# Nanobody substitutions against a restriction-modification specificity protein

How do you grip a surface where a proline-rich loop, with exposed backbone groups, lies beside helices carrying both charged and nonpolar side chains? A binder has to cover the greasy parts while compensating any polar group that it takes out of water. That was the problem at this site on a type I restriction modification DNA specificity domain-containing protein.

Target sequence: MLYFEIKTHRPGITYEKPHFFILNKGQNSGRPMCIPCPNCFVVITKNEADKTTLFYLTMILQQGQYFAYYLKGSVIPFITINDCKRTMLSLSNHNPEDLKKRIKAIQLIAQNEEALKQNLNKLKQLKQAFINASLKCNIK

Starting nanobody (VHH): EVQLVESGGGLVQPGRSLTLSCAASGFTSPIQNVGWYRQAPGKQRELVAAIGGGSTEYADSVKGRFTISRDNAKNSIYLQMNSLRPEDTALYYCAAQDSNGALLYWGQGTQVTVSS

Structure prediction before any mutation:
Amino acid sequence: MLYFEIKTHRPGITYEKPHFFILNKGQNSGRPMCIPCPNCFVVITKNEADKTTLFYLTMILQQGQYFAYYLKGSVIPFITINDCKRTMLSLSNHNPEDLKKRIKAIQLIAQNEEALKQNLNKLKQLKQAFINASLKCNIK
Amino acid sequence: EVQLVESGGGLVQPGRSLTLSCAASGFTSPIQNVGWYRQAPGKQRELVAAIGGGSTEYADSVKGRFTISRDNAKNSIYLQMNSLRPEDTALYYCAAQDSNGALLYWGQGTQVTVSS
Repeated sequence: MLYFEIKTHRPGITYEKPHFFILNKGQNSGRPMCIPCPNCFVVITKNEADKTTLFYLTMILQQGQYFAYYLKGSVIPFITINDCKRTMLSLSNHNPEDLKKRIKAIQLIAQNEEALKQNLNKLKQLKQAFINASLKCNIK
Repeated sequence: EVQLVESGGGLVQPGRSLTLSCAASGFTSPIQNVGWYRQAPGKQRELVAAIGGGSTEYADSVKGRFTISRDNAKNSIYLQMNSLRPEDTALYYCAAQDSNGALLYWGQGTQVTVSS
């Protein structure tokens, strides 16, 4: 079982133990972050390995829409600390080795997906540059 | 490729001001969170200022003196540093996290030295 402490982040507070943040306001509530903001929770762990595991667990939960079920508010959605903790605990008590393997697989898939998106954007930019050069230079 | 490039550092006297700039390029999704960090010799890197979730946050030691801002059209992040003190001497890093949160990106840093 992964142990963690979760509490509301207060701006200006620093943490010496391994930690990460969870956005608690907006449509993307539940998103894990390395850079804090005023509207977030802090998750504090005993070591960096647990931090990494819980970070990607939270990412899976957010991208899988598990936090969306608990969103409050009709104009500016938010998630409570209790619902956030309950949702994280629902999967953190699962077989830790199976969870780590799934998280590693998802991390590799996400890294490859990002690389493919960057290459696609480079190709789109190159195509647009050729189109622009053909129209600008030859038609005046 | 994602790149963050800091500029604007230098040597200044106490009480003076500097503006740091960070140019961001290569991001394929919106930049969600941005921040400025600093590391003094022999100390751990610490957060100075951040923008995330539409709000700003400052370390207590810089509140009222430093202002973080961003220009999304230019993909640039700024740190206005007023009333500089010798204890602000550090290597200042720009950091950014995209909306997917999978990777945290760092710049190479720009040196700020505050001395008489």

All structures and binding outcomes here were predicted by computation, and none came from an assay. Residues are numbered sequentially along each chain, without an antibody numbering scheme.

At the start, the nanobody's Asn33, Leu47, Ser55, Glu57, Gln97 and Leu104 gathered around the target stretch from Met33 to Pro38. Its Gln32 hydrogen-bonded to target Arg31, and its Thr28 reached the target helix bearing Glu114 and Lys117. Each round made one nanobody substitution in the reference, meaning the best design up to that point.

## Round 1: Asparagine 100 to glutamine

Changing asparagine 100 to glutamine in CDR3 left predicted binding about the same, and the reference stood. Asn100 had only grazed target Met59 and Gln63, and the longer amide only grazed Lys117, so one marginal contact replaced others.

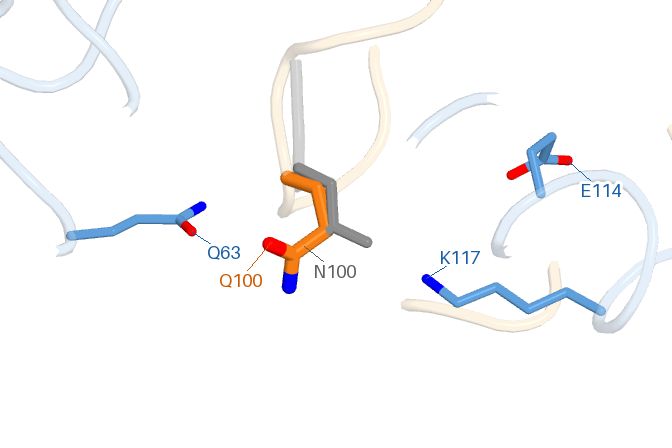
Asparagine 100 (gray) to glutamine (orange), with target Gln63, Glu114 and Lys117 in blue. Dashes in these pictures mark polar contacts in a single prediction; only those that persist from model to model count as bonds in the text.

## Round 2: Leucine 104 to isoleucine

Leucine 104 to isoleucine in CDR3 gave a better predicted binder, which became the reference. Both isomers lay against target Cys34 and Ile35, and the gains came elsewhere: nanobody Val2 met target Gln118, Gln97 met target Ile35, and Tyr105 hydrogen-bonded to target Glu114. Moving the branch closer to the backbone may have settled the surrounding residues.

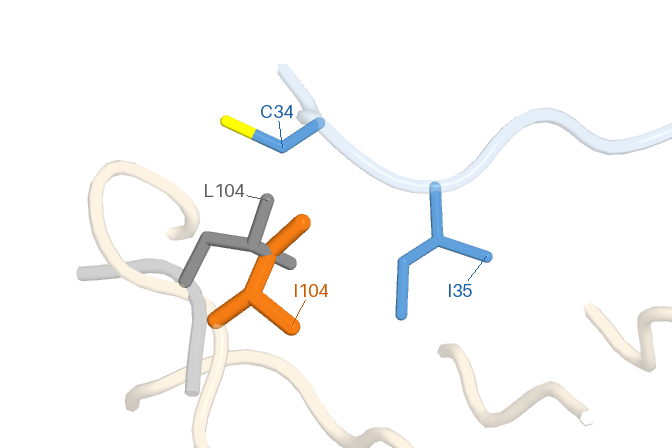
Leucine 104 to isoleucine, with target Cys34 and Ile35.

## Round 3: Glycine 53 to methionine

The calculation was indifferent to glycine 53 to methionine in CDR2, and it was not kept. Glycine had skimmed target Cys37 and Asn39, while methionine found no lasting partner. Nanobody Ser99 gained contacts with target Glu114 and Lys117, without a net benefit.

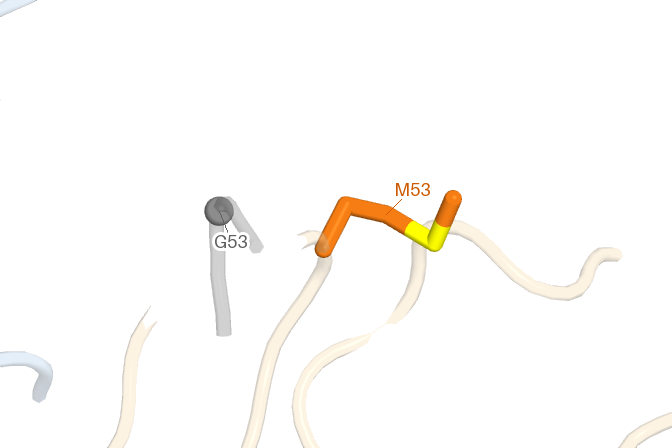
Glycine 53 to methionine, with the old binder laid onto the new pose and no target residue near enough to draw.

## Round 4: Serine 55 to asparagine

Predicted affinity was lower with serine 55 to asparagine in CDR2, so serine stayed. Either side chain rested on target Pro38, but nanobody Tyr105 lost a hydrogen bond to target Gln118. The larger residue may have nudged the binder enough to disturb that separate contact.

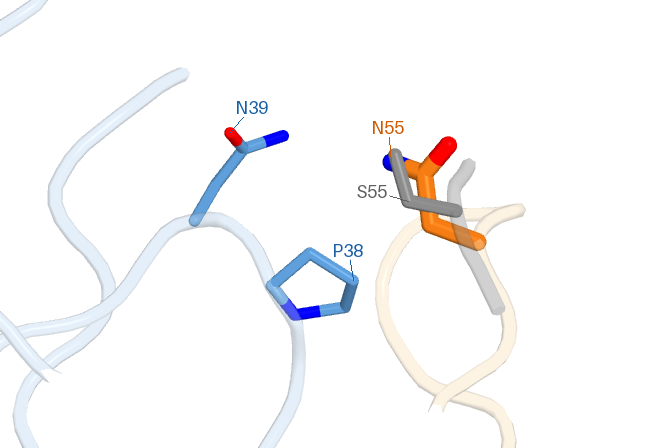
Serine 55 to asparagine, with target Pro38 and Asn39.

## Round 5: Aspartate 98 to phenylalanine

Aspartate 98 to phenylalanine in CDR3 was strongly disfavored by the calculation and was dropped. Asp98 had pressed against target Glu114, a pairing of like charges that looks worth removing. Yet with phenylalanine, the nanobody could not be placed reliably. Perhaps the ring was too bulky, or the aspartate supported the loop's shape.

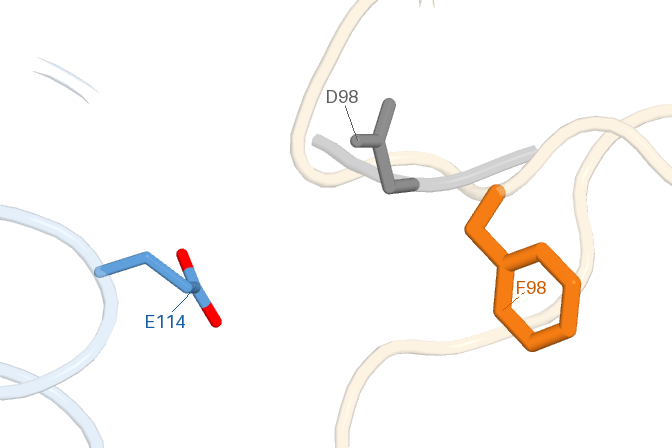
Aspartate 98 to phenylalanine, with target Glu114.

## Round 6: Asparagine 100 to glutamine

Asparagine 100 to glutamine, now alongside Ile104, made a far poorer predicted binder and was not kept. Asn100 had lightly brushed target Pro32, Phe55, Met59, Gln63, Ala110 and Glu113. Glutamine brushed only Arg31 and Gln63, and nanobody Tyr105 lost its hydrogen bond to target Gln118.

The same substitution had been neutral in round 1. Ile104 may have seated CDR3 in a way that left less room for an extra methylene, though these faint contacts hardly explain so large a drop.

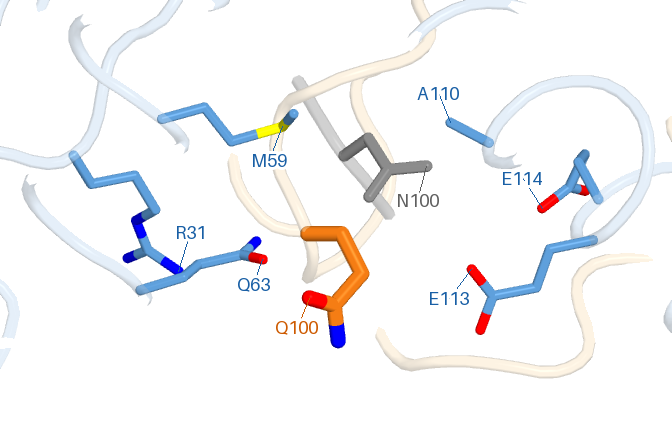
Asparagine 100 to glutamine, with target Arg31, Met59, Gln63, Ala110, Glu113 and Glu114.

## Round 7: Threonine 28 to serine

The modelled interface improved with threonine 28 to serine in CDR1, and this design became the reference. Threonine had leaned on target Lys117 and Asn121, whereas serine kept only Lys117. Meanwhile, nanobody Ser99 gained a backbone hydrogen bond to target Glu114 and contact with Lys117. Removing a methyl group plausibly let CDR3 fit more closely against this helix.

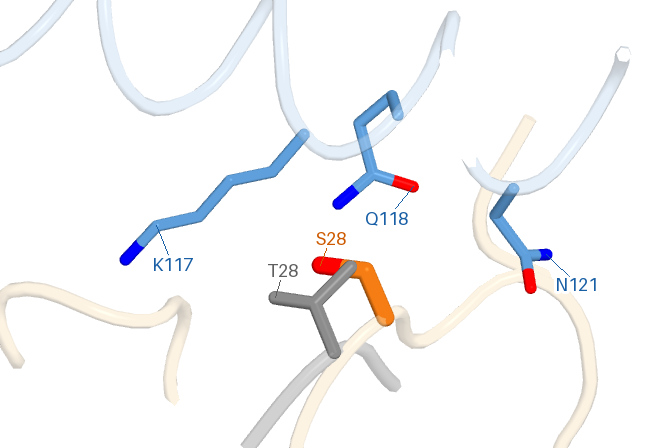
Threonine 28 to serine, with target Lys117, Gln118 and Asn121.

## Round 8: Serine 55 to tyrosine

Serine 55 to tyrosine was predicted to be very harmful and was discarded. The ring kept the contact with target Pro38, added Cys37 and hydrogen-bonded to the Pro36 backbone. Nanobody Glu1, Tyr37 and Asp60 also made new hydrogen bonds.

However, the bonds from nanobody Gly26 to target Asn121 and from Asn33 to the target Ile35 backbone disappeared, and Glu57 came off target Pro38. Together with round 4, this suggests that bulk here displaced the binder, and that the new contacts were worth less than the old.

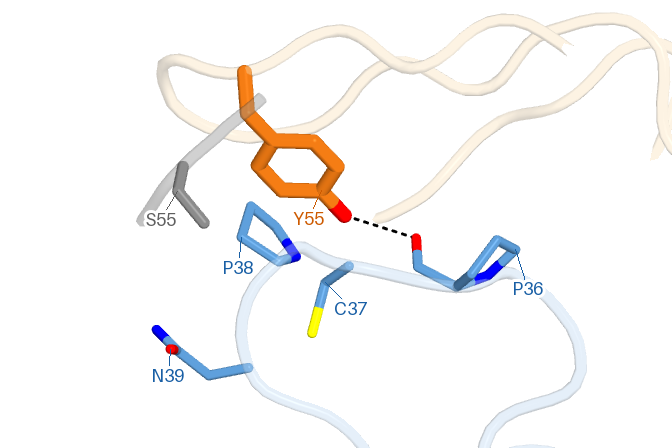
Serine 55 to tyrosine, with target Pro36, Cys37, Pro38 and Asn39.

## Round 9: Leucine 103 to alanine

With leucine 103 to alanine in CDR3, the modelled interface deteriorated, so leucine remained. It had scarcely reached target Cys34, and alanine made no consistent contact. Although nanobody Ser28 picked up target Gln118, Asp98 and Ser99 lost contacts with target Glu114, and Gly26 lost its bond to target Asn121. Leucine probably helped indirectly, by bracing the loop.

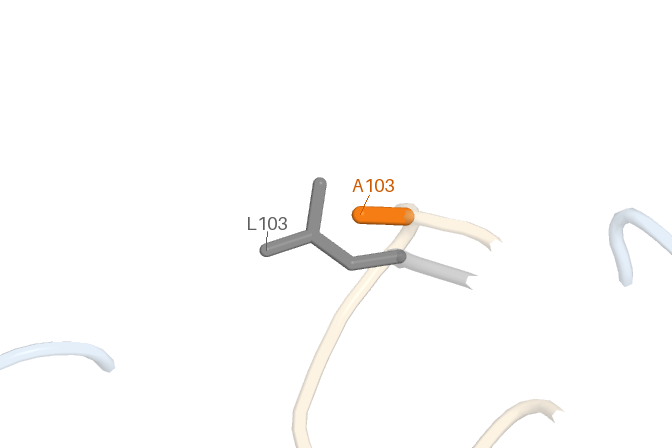
Leucine 103 to alanine, with no target residue close enough to show.

## Round 10: Glutamine 97 to leucine

Predicted affinity was much lower after changing glutamine 97 to leucine in CDR3, and the reference held. Glutamine had lain along target Met33, Cys34 and Ile35, hydrogen-bonding to the backbone of the latter two. The leucine variant had no dependable binding geometry, possibly because a hydrocarbon side chain cannot satisfy those backbone groups.

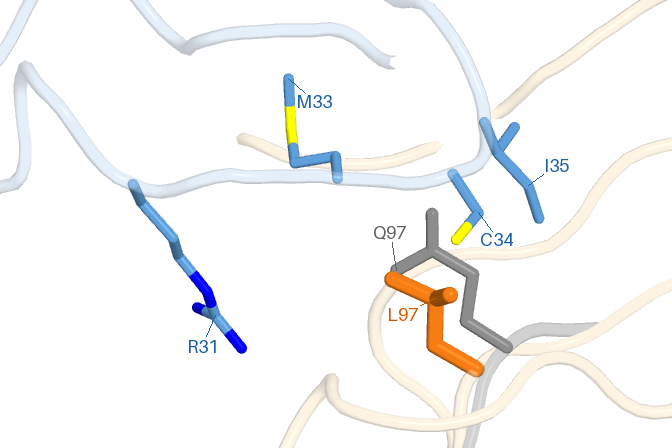
Glutamine 97 to leucine, with target Arg31, Met33, Cys34 and Ile35.

## Round 11: Glutamine 97 to glutamate

Glutamine 97 to glutamate was favored by the calculation and carried forward as the reference. Similar in shape to glutamine, glutamate preserved the hydrogen bonds to the target backbone and the packing against Met33 and Ile35. Its charge added a salt bridge to target Arg31, the likely source of the gain.

Around that arginine, nanobody Asn33 gained a hydrogen bond and Gln32 traded one for packing. Nanobody Tyr105 also settled against target Glu114, while Ser99 left target Lys117.

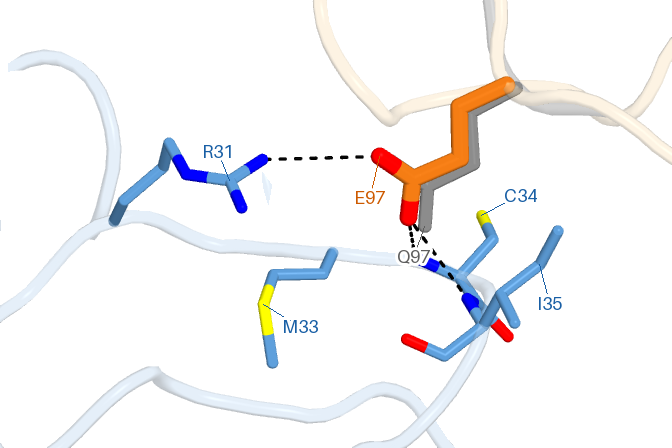
Glutamine 97 to glutamate, with target Arg31, Met33, Cys34 and Ile35.

## Round 12: Threonine 56 to lysine

Threonine 56 to lysine in CDR2 was predicted to be harmless but no help, leaving the reference unchanged. Both residues made only glancing contact with target Pro38, so the added charge probably remained in solvent.

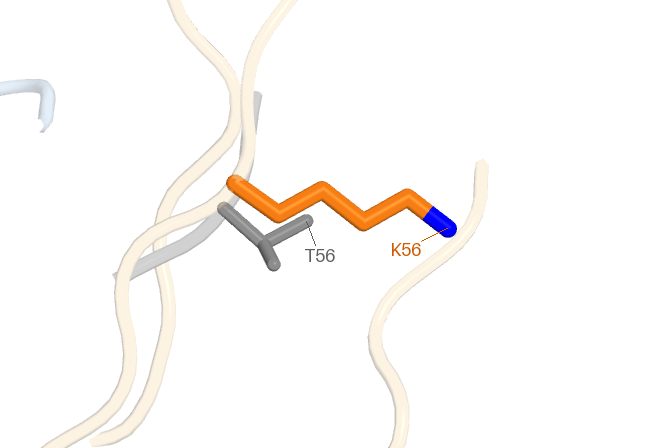
Threonine 56 to lysine, with no target residue within drawing range.

## Round 13: Glutamate 97 to valine

Glutamate 97 to valine produced a poorer predicted binder and was set aside. Valine still touched target Ile35 but gave up Met33, the backbone hydrogen bonds and the Arg31 salt bridge. Nanobody Gln32 and Asn33 lost their Arg31 contacts too. As with leucine, a nonpolar side chain seemed ill suited to these polar partners.

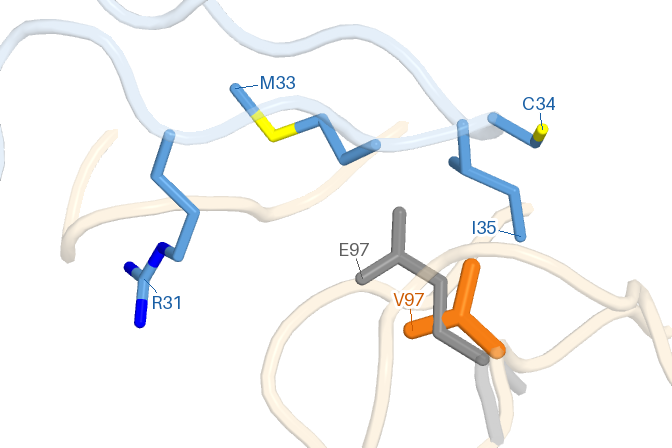
Glutamate 97 to valine, with target Arg31, Met33, Cys34 and Ile35.

## Round 14: Asparagine 33 to serine

On changing asparagine 33 to serine in CDR1, the modelled interface deteriorated sharply, and asparagine was retained. Serine stayed against target Ile35 but was apparently too short to hydrogen-bond to its backbone or to Arg31. Nanobody Glu97 also lost its salt bridge, and Gly26 and Glu57 each lost a contact. A restored bond from nanobody Gln32 to Arg31 did not compensate.

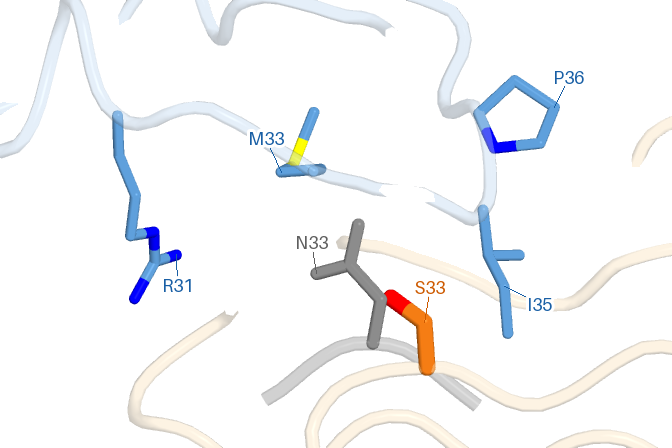
Asparagine 33 to serine, with target Arg31, Met33, Ile35 and Pro36.

## Round 15: Glutamate 57 to isoleucine

Glutamate 57 to isoleucine in CDR2 was predicted to be harmful and was not adopted. Glutamate had spanned two target loops, touching His9, Pro11, Pro36 and Pro38 and hydrogen-bonding to His9 and the Gly12 backbone. Isoleucine kept only Pro11 and Pro38. Even among prolines, reach and a polar tip appeared to matter more than added hydrophobicity.

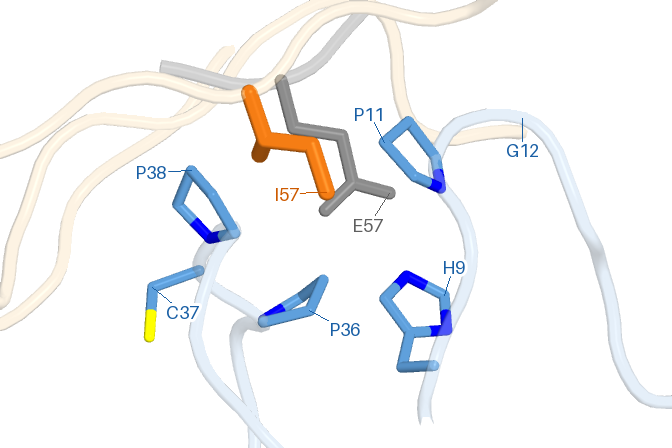
Glutamate 57 to isoleucine, with target His9, Pro11, Gly12, Pro36, Cys37 and Pro38.

## Round 16: Tyrosine 58 to arginine

Tyrosine 58 to arginine in CDR2 left predicted affinity essentially level, so the reference stayed. Each residue merely skirted target Pro11 and Gly12, which may explain why such different chemistry was tolerated.

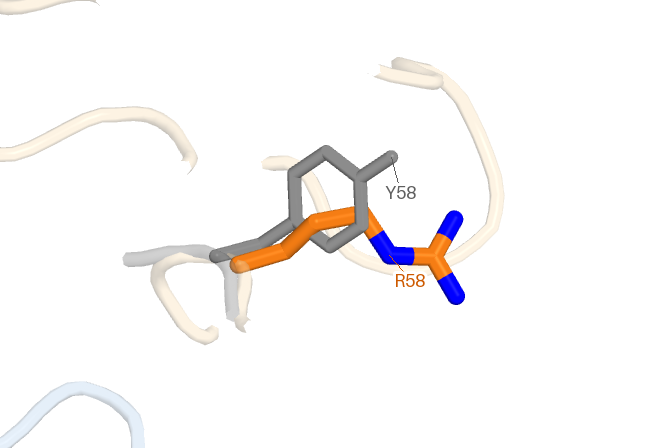
Tyrosine 58 to arginine, with no target residue near enough to appear.

## Round 17: Alanine 102 to aspartate

Alanine 102 to aspartate in CDR3 was heavily disfavored by the calculation and was rejected. Alanine had rested against target Phe55. Aspartate touched both Phe55 and Tyr56 and hydrogen-bonded to the latter, while nanobody Asp98 and Tyr105 lost their packing against target Glu114. Stripping water from a carboxylate beside aromatic rings probably cost more than the new bond returned.

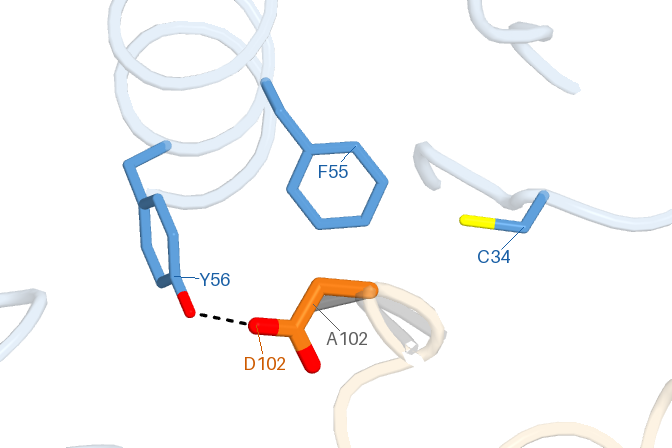
Alanine 102 to aspartate, with target Cys34, Phe55 and Tyr56.

## The resulting design and what the target wants

The best design was the reference from round 11, combining Ser28, Glu97 and Ile104. It was a far better predicted binder than the start, although confidence in its modelled interface was only moderate.

Final sequence: EVQLVESGGGLVQPGRSLTLSCAASGFSSPIQNVGWYRQAPGKQRELVAAIGGGSTEYADSVKGRFTISRDNAKNSIYLQMNSLRPEDTALYYCAAEDSNGALIYWGQGTQVTVSS

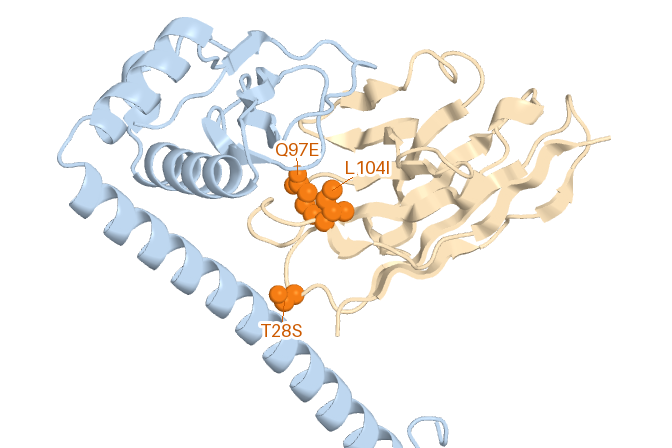
The final complex, with the target in pale blue, the nanobody in pale orange and side chains that differ from the start as orange spheres.

The predictions favored polar side chains of the proper reach at the heart of the interface. Nanobody Glu97 and Asn33 shared target Arg31 and bonded to the backbone around Ile35, while Glu57 reached target His9 and Gly12. Around them, the preferred nanobody residues were a branched Ile104 on target Cys34 and Ile35, a small nonpolar Ala102 on target Phe55, and compact serines at 28 and 55. Nanobody Gly26, Ser99 and Tyr105 hydrogen-bonded along the target helix from Glu114 to Asn121, though they were never varied.

The calculations argued against nonpolar replacements at nanobody positions 57 and 97, shortening Asn33, enlarging Ser55 or putting an acid at 102. They also favored keeping Asp98, Leu103 and, once Ile104 was present, Asn100, however dispensable their contacts looked. The substitutions tried at 53, 56 and 58 made little predicted difference.